Q: What is the starting design, and how does it sit? I have a nanobody and its target, an XRE family transcriptional regulator.

Target: MDKDLAHRNILSRFYQALDDLIAKKIIRGVNTYCRLYGIDRRNLTKQREDLSRSIFDVSWLVPLVSVYNISATWLLTGTGEMYT

Starting nanobody: EVQLVESGGGLVQPGGSLRLSCAASGFTFSTYGMSWVRQAPGKGLEWVSYIYAFGGSANYADSVKGRFTISRDNSKNTLYLQMNSLRAEDTASYYCARLDYWDDDIRVWGQGTLVTVSS

This is the structural model for those sequences.
Amino acid sequence: MDKDLAHRNILSRFYQALDDLIAKKIIRGVNTYCRLYGIDRRNLTKQREDLSRSIFDVSWLVPLVSVYNISATWLLTGTGEMYT
Amino acid sequence: EVQLVESGGGLVQPGGSLRLSCAASGFTFSTYGMSWVRQAPGKGLEWVSYIYAFGGSANYADSVKGRFTISRDNSKNTLYLQMNSLRAEDTASYYCARLDYWDDDIRVWGQGTLVTVSS
């Protein structure tokens, strides 16, 4: 398995899910997600500007799955649908 | 500095077509979802369409489904809106925006491009 490709693909799906939550008005924006779940907004933005960086914290994924019904399988593998 | 510059607006007859462009700079365009919103004279903002950064999926307001097509070219940092079968109610200033713009400390909107549909 190409670890760098898997890393970038998981992050791509993370940001796609965030964008979808904002587009559907489920959350107001990235700052709201960061504030609610204790994420450093600057780090989340820096990671988005270069997906290959290692600023990412795996805990960033957890609220997507536990609160917003994003599929953990889809987040990690890209298979199946975005929402459970 | 983040910049979004819309172009392609103009005067067009009902039933006509226009293609809007939005040139983006100052951020990694390819990793952000993008949207078009519009504001008719004297009205509030209305969401028109959005497109995800990855996978290219698109979504449309019911009022424009089947008539408008959003697209993006990440190699040119450009967002597009193809508008067909234009109607008088499509008259508005059209703005491109990043999907994450509502709760950000920095607003990421363009200055808009005016579309007027009139006979």

A: All structures and binding changes here are computed predictions, not laboratory measurements. Numbering runs sequentially along each chain, without an antibody scheme.

In the binder's CDR1 loop, Thr28 and Tyr32 hydrogen-bond to target Glu49, Thr31 to target Arg48, and the Gly33 backbone to target Asp19. In CDR2, Tyr50 rests on target Ala23, Tyr52 on target Gln16 and Asp20, and Phe54 on target Ser12 and Leu51. In CDR3, Leu99 meets target Asp19 and Ala23, and Asp103 meets target Asn31.

Q: The first candidate changes binder Trp102, which grazes target Arg28, to Leu. Is it worth making?

A: Probably, yes. A gain in binding is predicted. Leucine also only grazes Arg28, so the contacts don't explain it. This candidate becomes the parent, the best design so far, on which further substitutions are made.

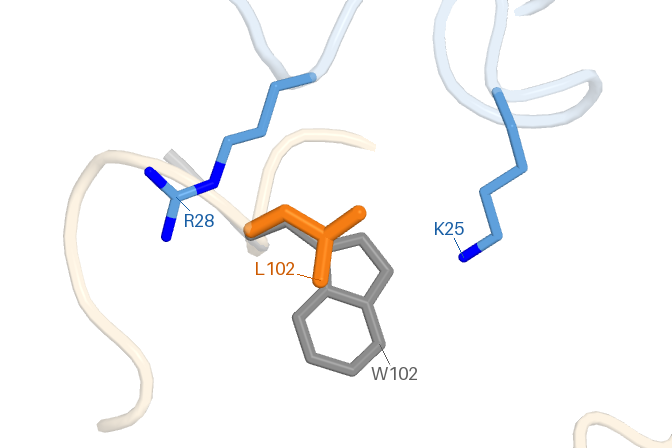
Binder Trp102 to Leu near target Lys25 and Arg28, with the old side chain gray, the new one orange and target residues blue. Only one of the repeated predictions is pictured each time, with dashes for its possible hydrogen bonds; the text follows the consensus of the predictions, so the two can differ.

Q: Binder Gly55 has no steady target contact. What is expected from Gly55 to Asp?

A: Probably much improved binding. Asp55 hydrogen-bonds to target Gln16 through both backbone and side chain. Binder Phe54 leaves target Leu51 for Asn9 and Arg13, and its backbone also bonds to Gln16. The aspartate may anchor this arrangement of the loop, and it joins Leu102 in the parent.

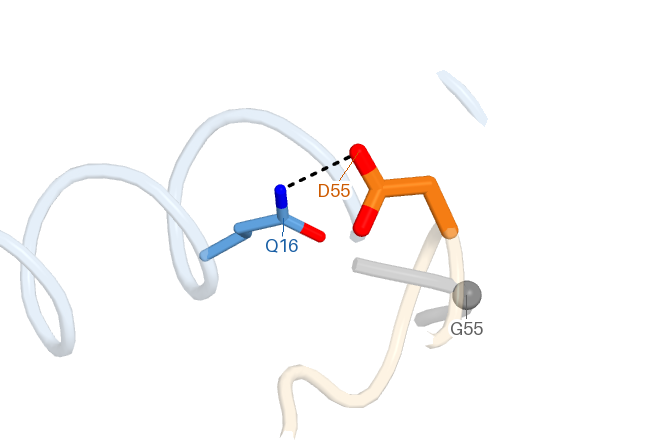
Binder Gly55 to Asp beside target Gln16.

Q: Binder Tyr50 rests on target Ala23. Which binds more strongly, Tyr50 to Phe or the parent?

A: The parent, by prediction. Phenylalanine still meets Ala23, while a salt bridge to target Arg41 passes from binder Asp103 to Asp105. The tyrosine hydroxyl seems useful, though these contacts don't show why.

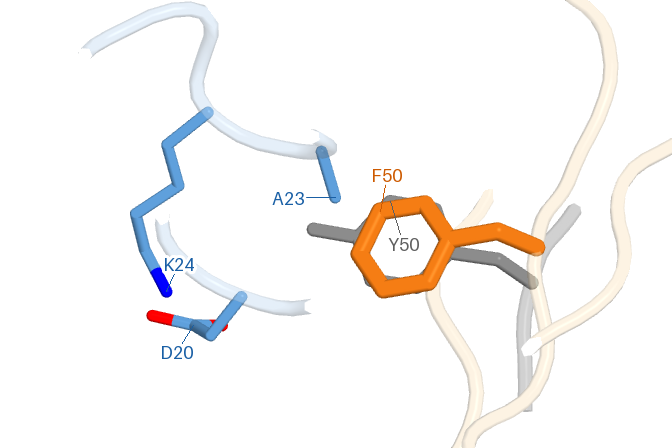
Binder Tyr50 to Phe near target Asp20, Ala23 and Lys24.

Q: Binder Thr31 bonds to target Arg48 and touches Leu51, binder Leu99 meets target Asp19, and binder Leu102 has no steady partner. Do Thr31 to Tyr, Leu99 to His and Leu102 to Ala together favor binding?

A: They are predicted to disfavor it strongly. No reliable placement on the target emerges, so there are no new contacts to interpret, and no single substitution can be blamed.

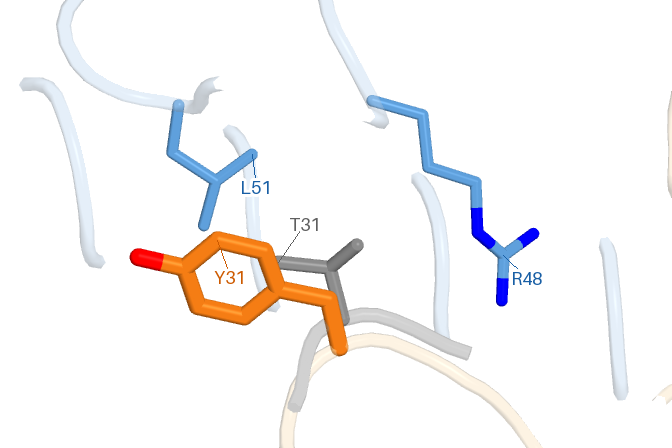
Binder Thr31 to Tyr near target Arg48 and Leu51.

Q: I'm thinking about binder Asp55 to Leu, replacing a residue that hydrogen-bonds to target Gln16. Worth it?

A: Probably not; binding is predicted to fall sharply. Leucine only brushes Gln16, and binder Phe54 slips from target Asn9 and Arg13 back to Leu51. A hydrocarbon side chain cannot accept a hydrogen bond, which likely costs the loop its anchor.

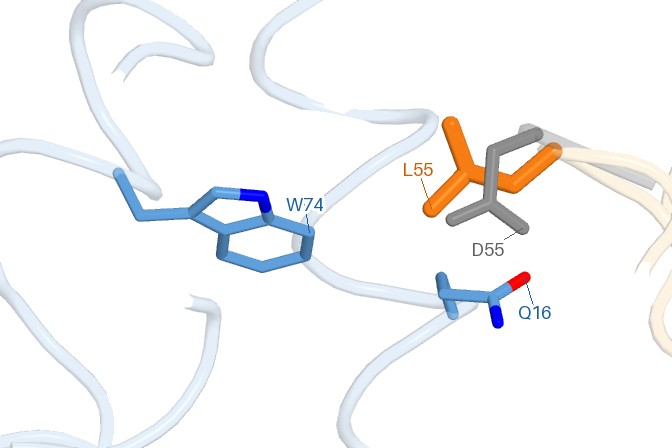
Binder Asp55 to Leu with target Gln16 and Trp74.

Q: What is expected from binder Thr31 to Tyr, Phe54 to Asp and Asp55 to Gln together? The threonine contacts target Arg48 and Leu51, the phenylalanine lies along target Asn9, Ser12, Arg13 and Gln16, and the aspartate bonds to Gln16.

A: Probably much diminished binding, with no trustworthy bound arrangement. Disturbing CDR1 and CDR2 at once may remove too much support, but the effects cannot be separated.

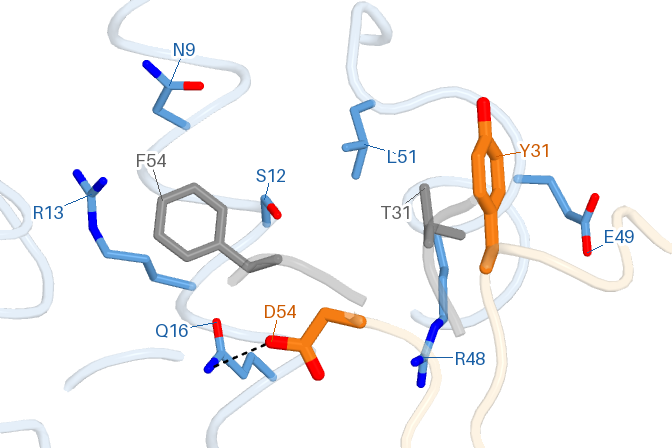
Binder Thr31 to Tyr and Phe54 to Asp, with target residues including Ser12, Gln16, Arg48 and Leu51.

Q: How does binder Asp55 to Asn rank against the parent? It keeps the shape of the side chain that bonds to target Gln16.

A: The parent is predicted to bind more strongly. Asparagine only skims Gln16. Binder Phe54 loses its own backbone bond there and trades target Asn9 and Arg13 for Leu51. In this version of the loop, a neutral amide apparently cannot stand in for the carboxylate.

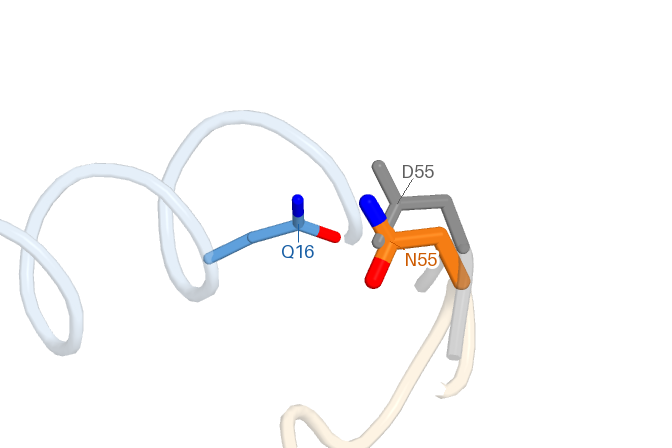
Binder Asp55 to Asn beside target Gln16.

Q: Do binder Tyr52 to Leu, Asp55 to Gly and Ser57 to Thr together favor binding? The tyrosine covers target Gln16, Asp19 and Asp20 and bonds to Asp20, the aspartate bonds to Gln16, and the serine grazes it.

A: They are predicted to favor it strongly, and all three enter the parent alongside Leu102. Leu52 covers the same target residues without the hydrogen bond, Gly55 brushes Gln16, and Thr57 has no steady partner. Binder Tyr50 now bonds to target Asp20, and the binder Ala53 backbone to target Gln16. Binder Phe54 shifts its packing from target Asn9, Arg13 and Gln16 to Leu51.

The loop may have settled so that it no longer needs Asp55, though no substitution can take the credit alone.

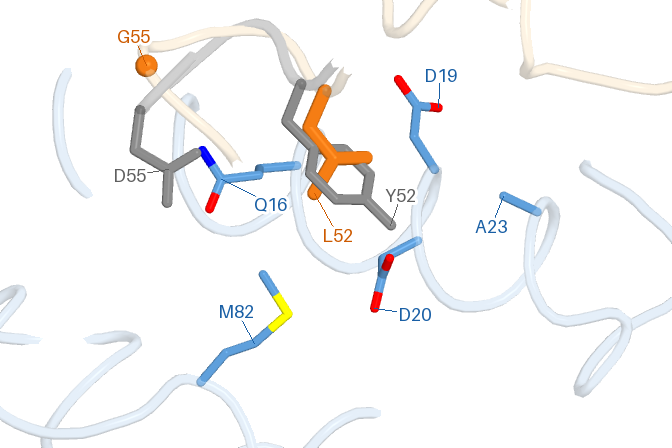
Binder Tyr52 to Leu and Asp55 to Gly near target Gln16, Asp19, Asp20, Ala23 and Met82.

Q: Is it worth combining binder Tyr32 to Trp, Tyr50 to Asp and Leu99 to Arg? On the target, the old residues respectively meet Arg48 and Glu49, Asp20 and Ala23, and Asp19 and Ala23.

A: Probably not; a large loss of binding is predicted, and the binder's position becomes uncertain. Added bulk and new charges at packed positions could both contribute, but neither is isolated here.

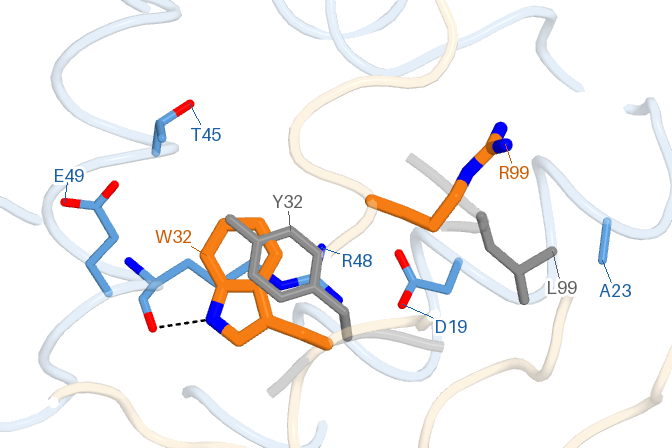
Binder Tyr32 to Trp and Leu99 to Arg near target Asp19, Ala23, Thr45, Arg48 and Glu49.

Q: Binder Gly56 lightly touches target Gln16. What is the expected outcome of Gly56 to Met?

A: Probably much weaker binding. Methionine finds no steady partner. Binder Thr31 and Phe54 gain some packing, but CDR1 loses hydrogen bonds to target Arg48 and Glu49. Glycine may allow a turn that keeps the whole binder seated.

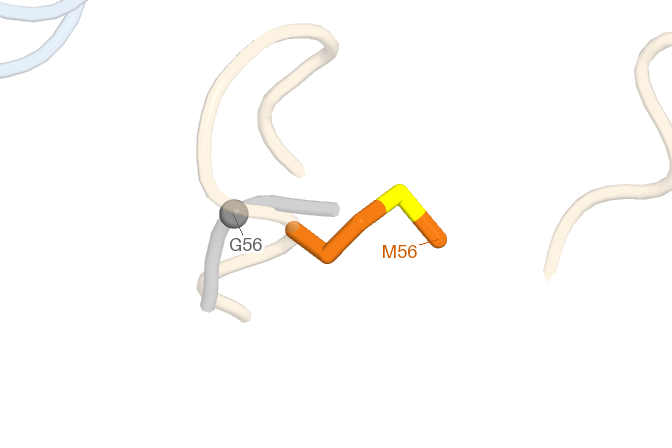
Binder Gly56 to Met, with the old binder laid onto the new pose and no target residue close enough to draw.

Q: Binder Thr28 packs against and hydrogen-bonds to target Glu49. How does Thr28 to Asn rank against the parent?

A: The parent appears stronger in the prediction. Asparagine keeps the packing and the bonds involving backbone, but loses the one between side chains. Binder Leu52 also loses target Gln16, and binder Tyr101 loses target Ile22, despite packing gains elsewhere. Threonine's hydroxyl seems better placed for the Glu49 carboxylate.

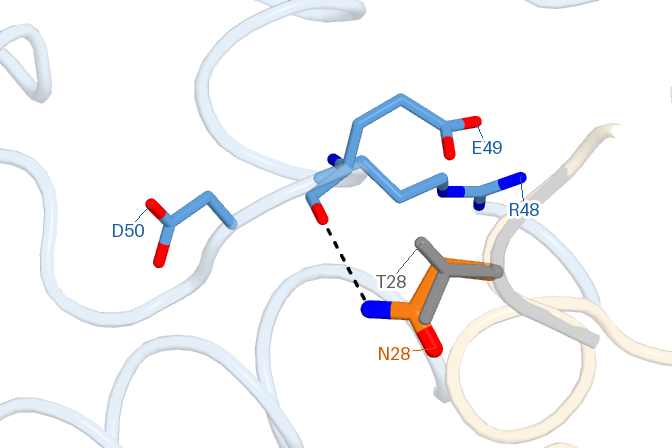
Binder Thr28 to Asn near target Arg48, Glu49 and Asp50.

Q: Binder Leu102 now rests on target Asn31. Does Leu102 to Phe favor binding or disfavor it?

A: The prediction strongly disfavors it. The ring lies against target Arg41 instead, and binder Ala53 loses its backbone bond to target Gln16. Since leucine also outperforms tryptophan, this position may be poorly suited to aromatic bulk.

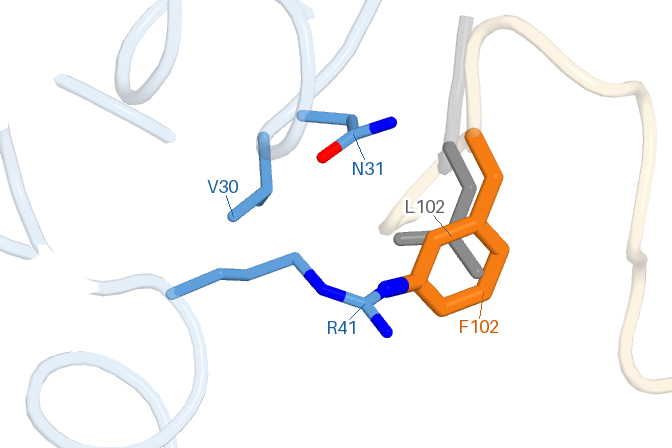
Binder Leu102 to Phe near target Val30, Asn31 and Arg41.

Q: Binder Asp100 makes only glancing contact with target Asp19, Ile22, Val30 and Arg48. Is Asp100 to Val worthwhile?

A: Probably not; predicted binding drops steeply. Valine packs against target Asp19 and Ile22, but binder Tyr101 loses its contact with Ile22. The aspartate may shape CDR3 or complement the charge of target Arg48, roles that extra packing would not replace.

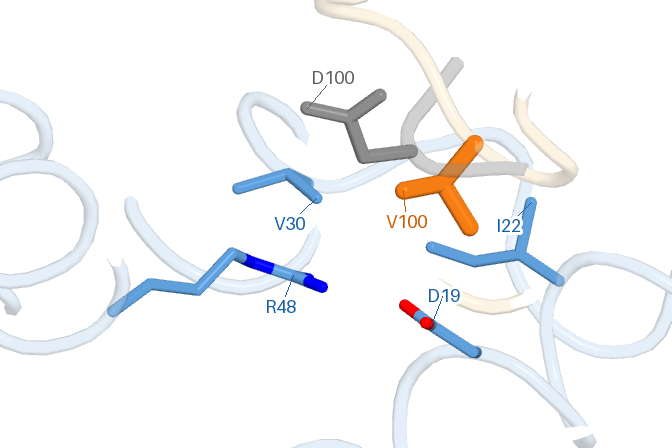
Binder Asp100 to Val among target Asp19, Ile22, Val30 and Arg48.

Q: What should I expect from binder Phe27 to Val, Tyr32 to Thr and Leu52 to Ile? The phenylalanine grazes target Glu49, the tyrosine holds target Arg48 and Glu49, and the leucine covers target Gln16, Asp19 and Asp20.

A: Probably greatly diminished binding, with no dependable pose to inspect. All three new side chains branch next to the backbone and might distort the loops, but their individual effects are unknown.

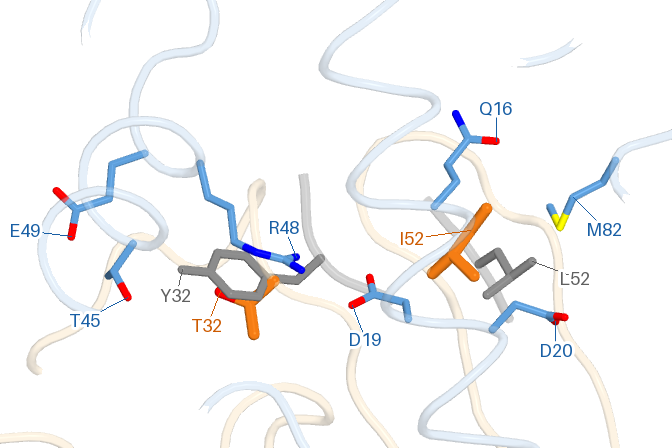
Binder Leu52 to Ile and Tyr32 to Thr, with target residues including Gln16, Asp19, Asp20, Arg48 and Glu49.

Q: Binder Thr31 bonds to target Arg48 and touches Leu51. Which binds more strongly, Thr31 to Asn or the parent?

A: Neither; they look equivalent in the prediction, so the parent stays. Asparagine keeps the Arg48 bonds but loses the Leu51 contact, while CDR3 exchanges some contacts for others. The hydrogen bonds may be what matters most at this position.

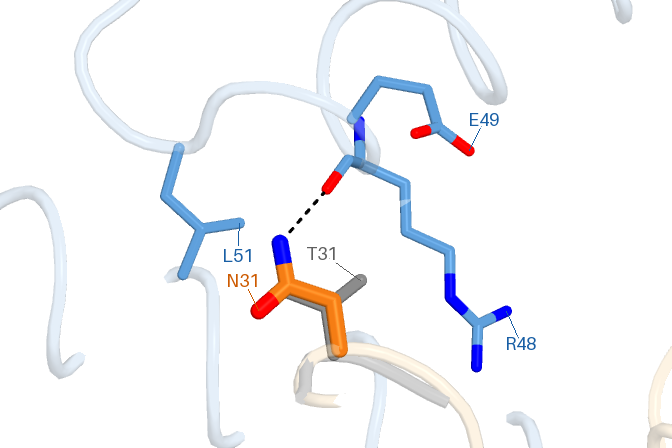
Binder Thr31 to Asn near target Arg48, Glu49 and Leu51.

Q: Binder Tyr50 bonds to target Asp20 and rests on Ala23. Does Tyr50 to Ser favor binding?

A: It is predicted to disfavor it heavily. Serine scarcely reaches Ala23 and makes no bond to Asp20. Together with the phenylalanine candidate, this suggests that both the ring and the hydroxyl at its tip contribute.

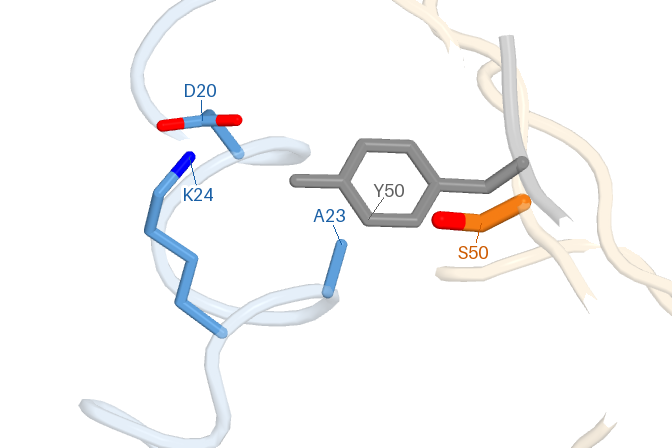
Binder Tyr50 to Ser near target Asp20, Ala23 and Lys24.

Q: Binder Leu99 sits against target Asp19 and Ala23. Is Leu99 to Phe worth making?

A: Probably not; binding is predicted to fall a long way. The ring meets target Ile22 and Ala23. Packing shifts elsewhere, and hydrogen bonds vanish from binder Gly33 to target Asp19 and from binder Tyr50 to target Asp20. The larger side chain may wedge those partners apart.

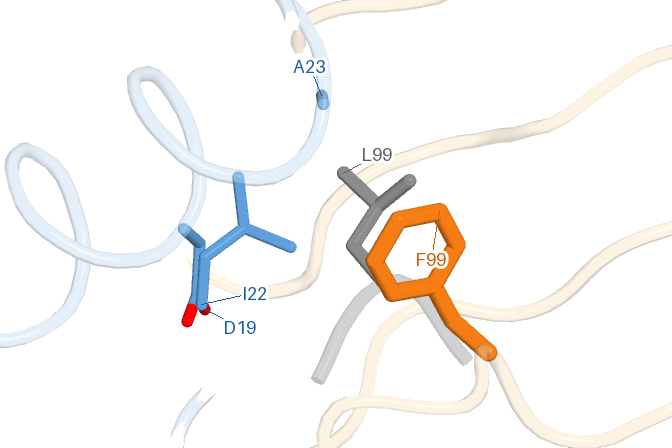
Binder Leu99 to Phe near target Asp19, Ile22 and Ala23.

Q: Binder Leu52 covers target Gln16, Asp19 and Asp20. What is expected from Leu52 to Met?

A: Probably much poorer binding. Methionine keeps both aspartate contacts but loses Gln16. Leucine's forked tip may fit this helix surface better than a flexible chain, though that small contact change hardly explains so large a drop.

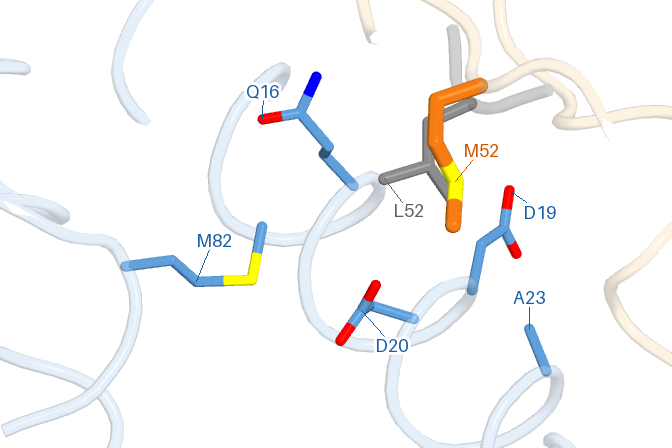
Binder Leu52 to Met near target Gln16, Asp19, Asp20, Ala23 and Met82.

Q: Which design is best overall?

A: The one carrying Tyr52 to Leu, Ser57 to Thr and Trp102 to Leu, with position 55 back to glycine. It is predicted to bind far better than the start, and its interface is modelled with confidence.

Final nanobody: EVQLVESGGGLVQPGGSLRLSCAASGFTFSTYGMSWVRQAPGKGLEWVSYILAFGGTANYADSVKGRFTISRDNSKNTLYLQMNSLRAEDTASYYCARLDYLDDDIRVWGQGTLVTVSS

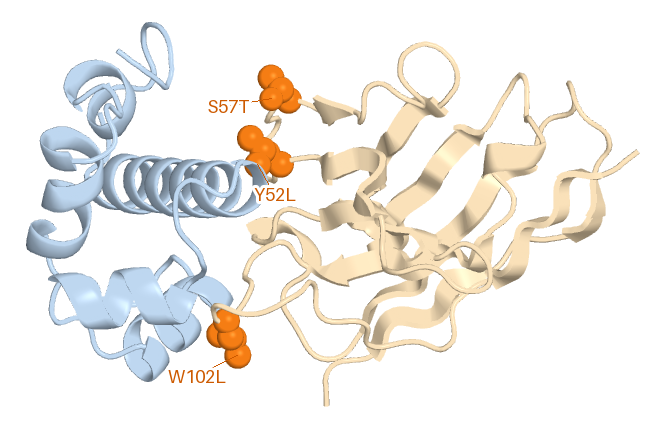
The whole final complex, with the target pale blue, the binder pale orange and side chains that differ from the start as orange spheres.

Q: What does this target want from a binder?

A: The predictions favor well-placed hydrogen bonds around closely fitted packing. In CDR1, binder Thr28 and Tyr32 offer hydroxyls to target Glu49, and a small polar residue at binder position 31, threonine or asparagine, holds target Arg48.

Along the target helix from Gln16 to Ala23, they favor binder Tyr50 for its reach and hydroxyl, with leucines at binder positions 52 and 99. The backbones of binder Gly33, Ala53 and Phe54 add hydrogen bonds. Binder Asp55 helps in the earlier loop containing Tyr52, but the best design does without it.

In CDR3, they favor Asp100 and Leu102. Binder Tyr101 meets target Ile22 and Val30, while binder Asp103 bonds to target Arg28 and Thr32 and forms a salt bridge with target Arg35, though no candidate varies either binder residue.

The predictions argue against aromatic residues at binder positions 99 and 102, methionine at 52 or 56, and shortening Tyr50. They also caution against treating a light contact as a free position: binder Gly56 and Asp100 hardly touch the target, yet the substitution tried at each greatly weakens predicted binding.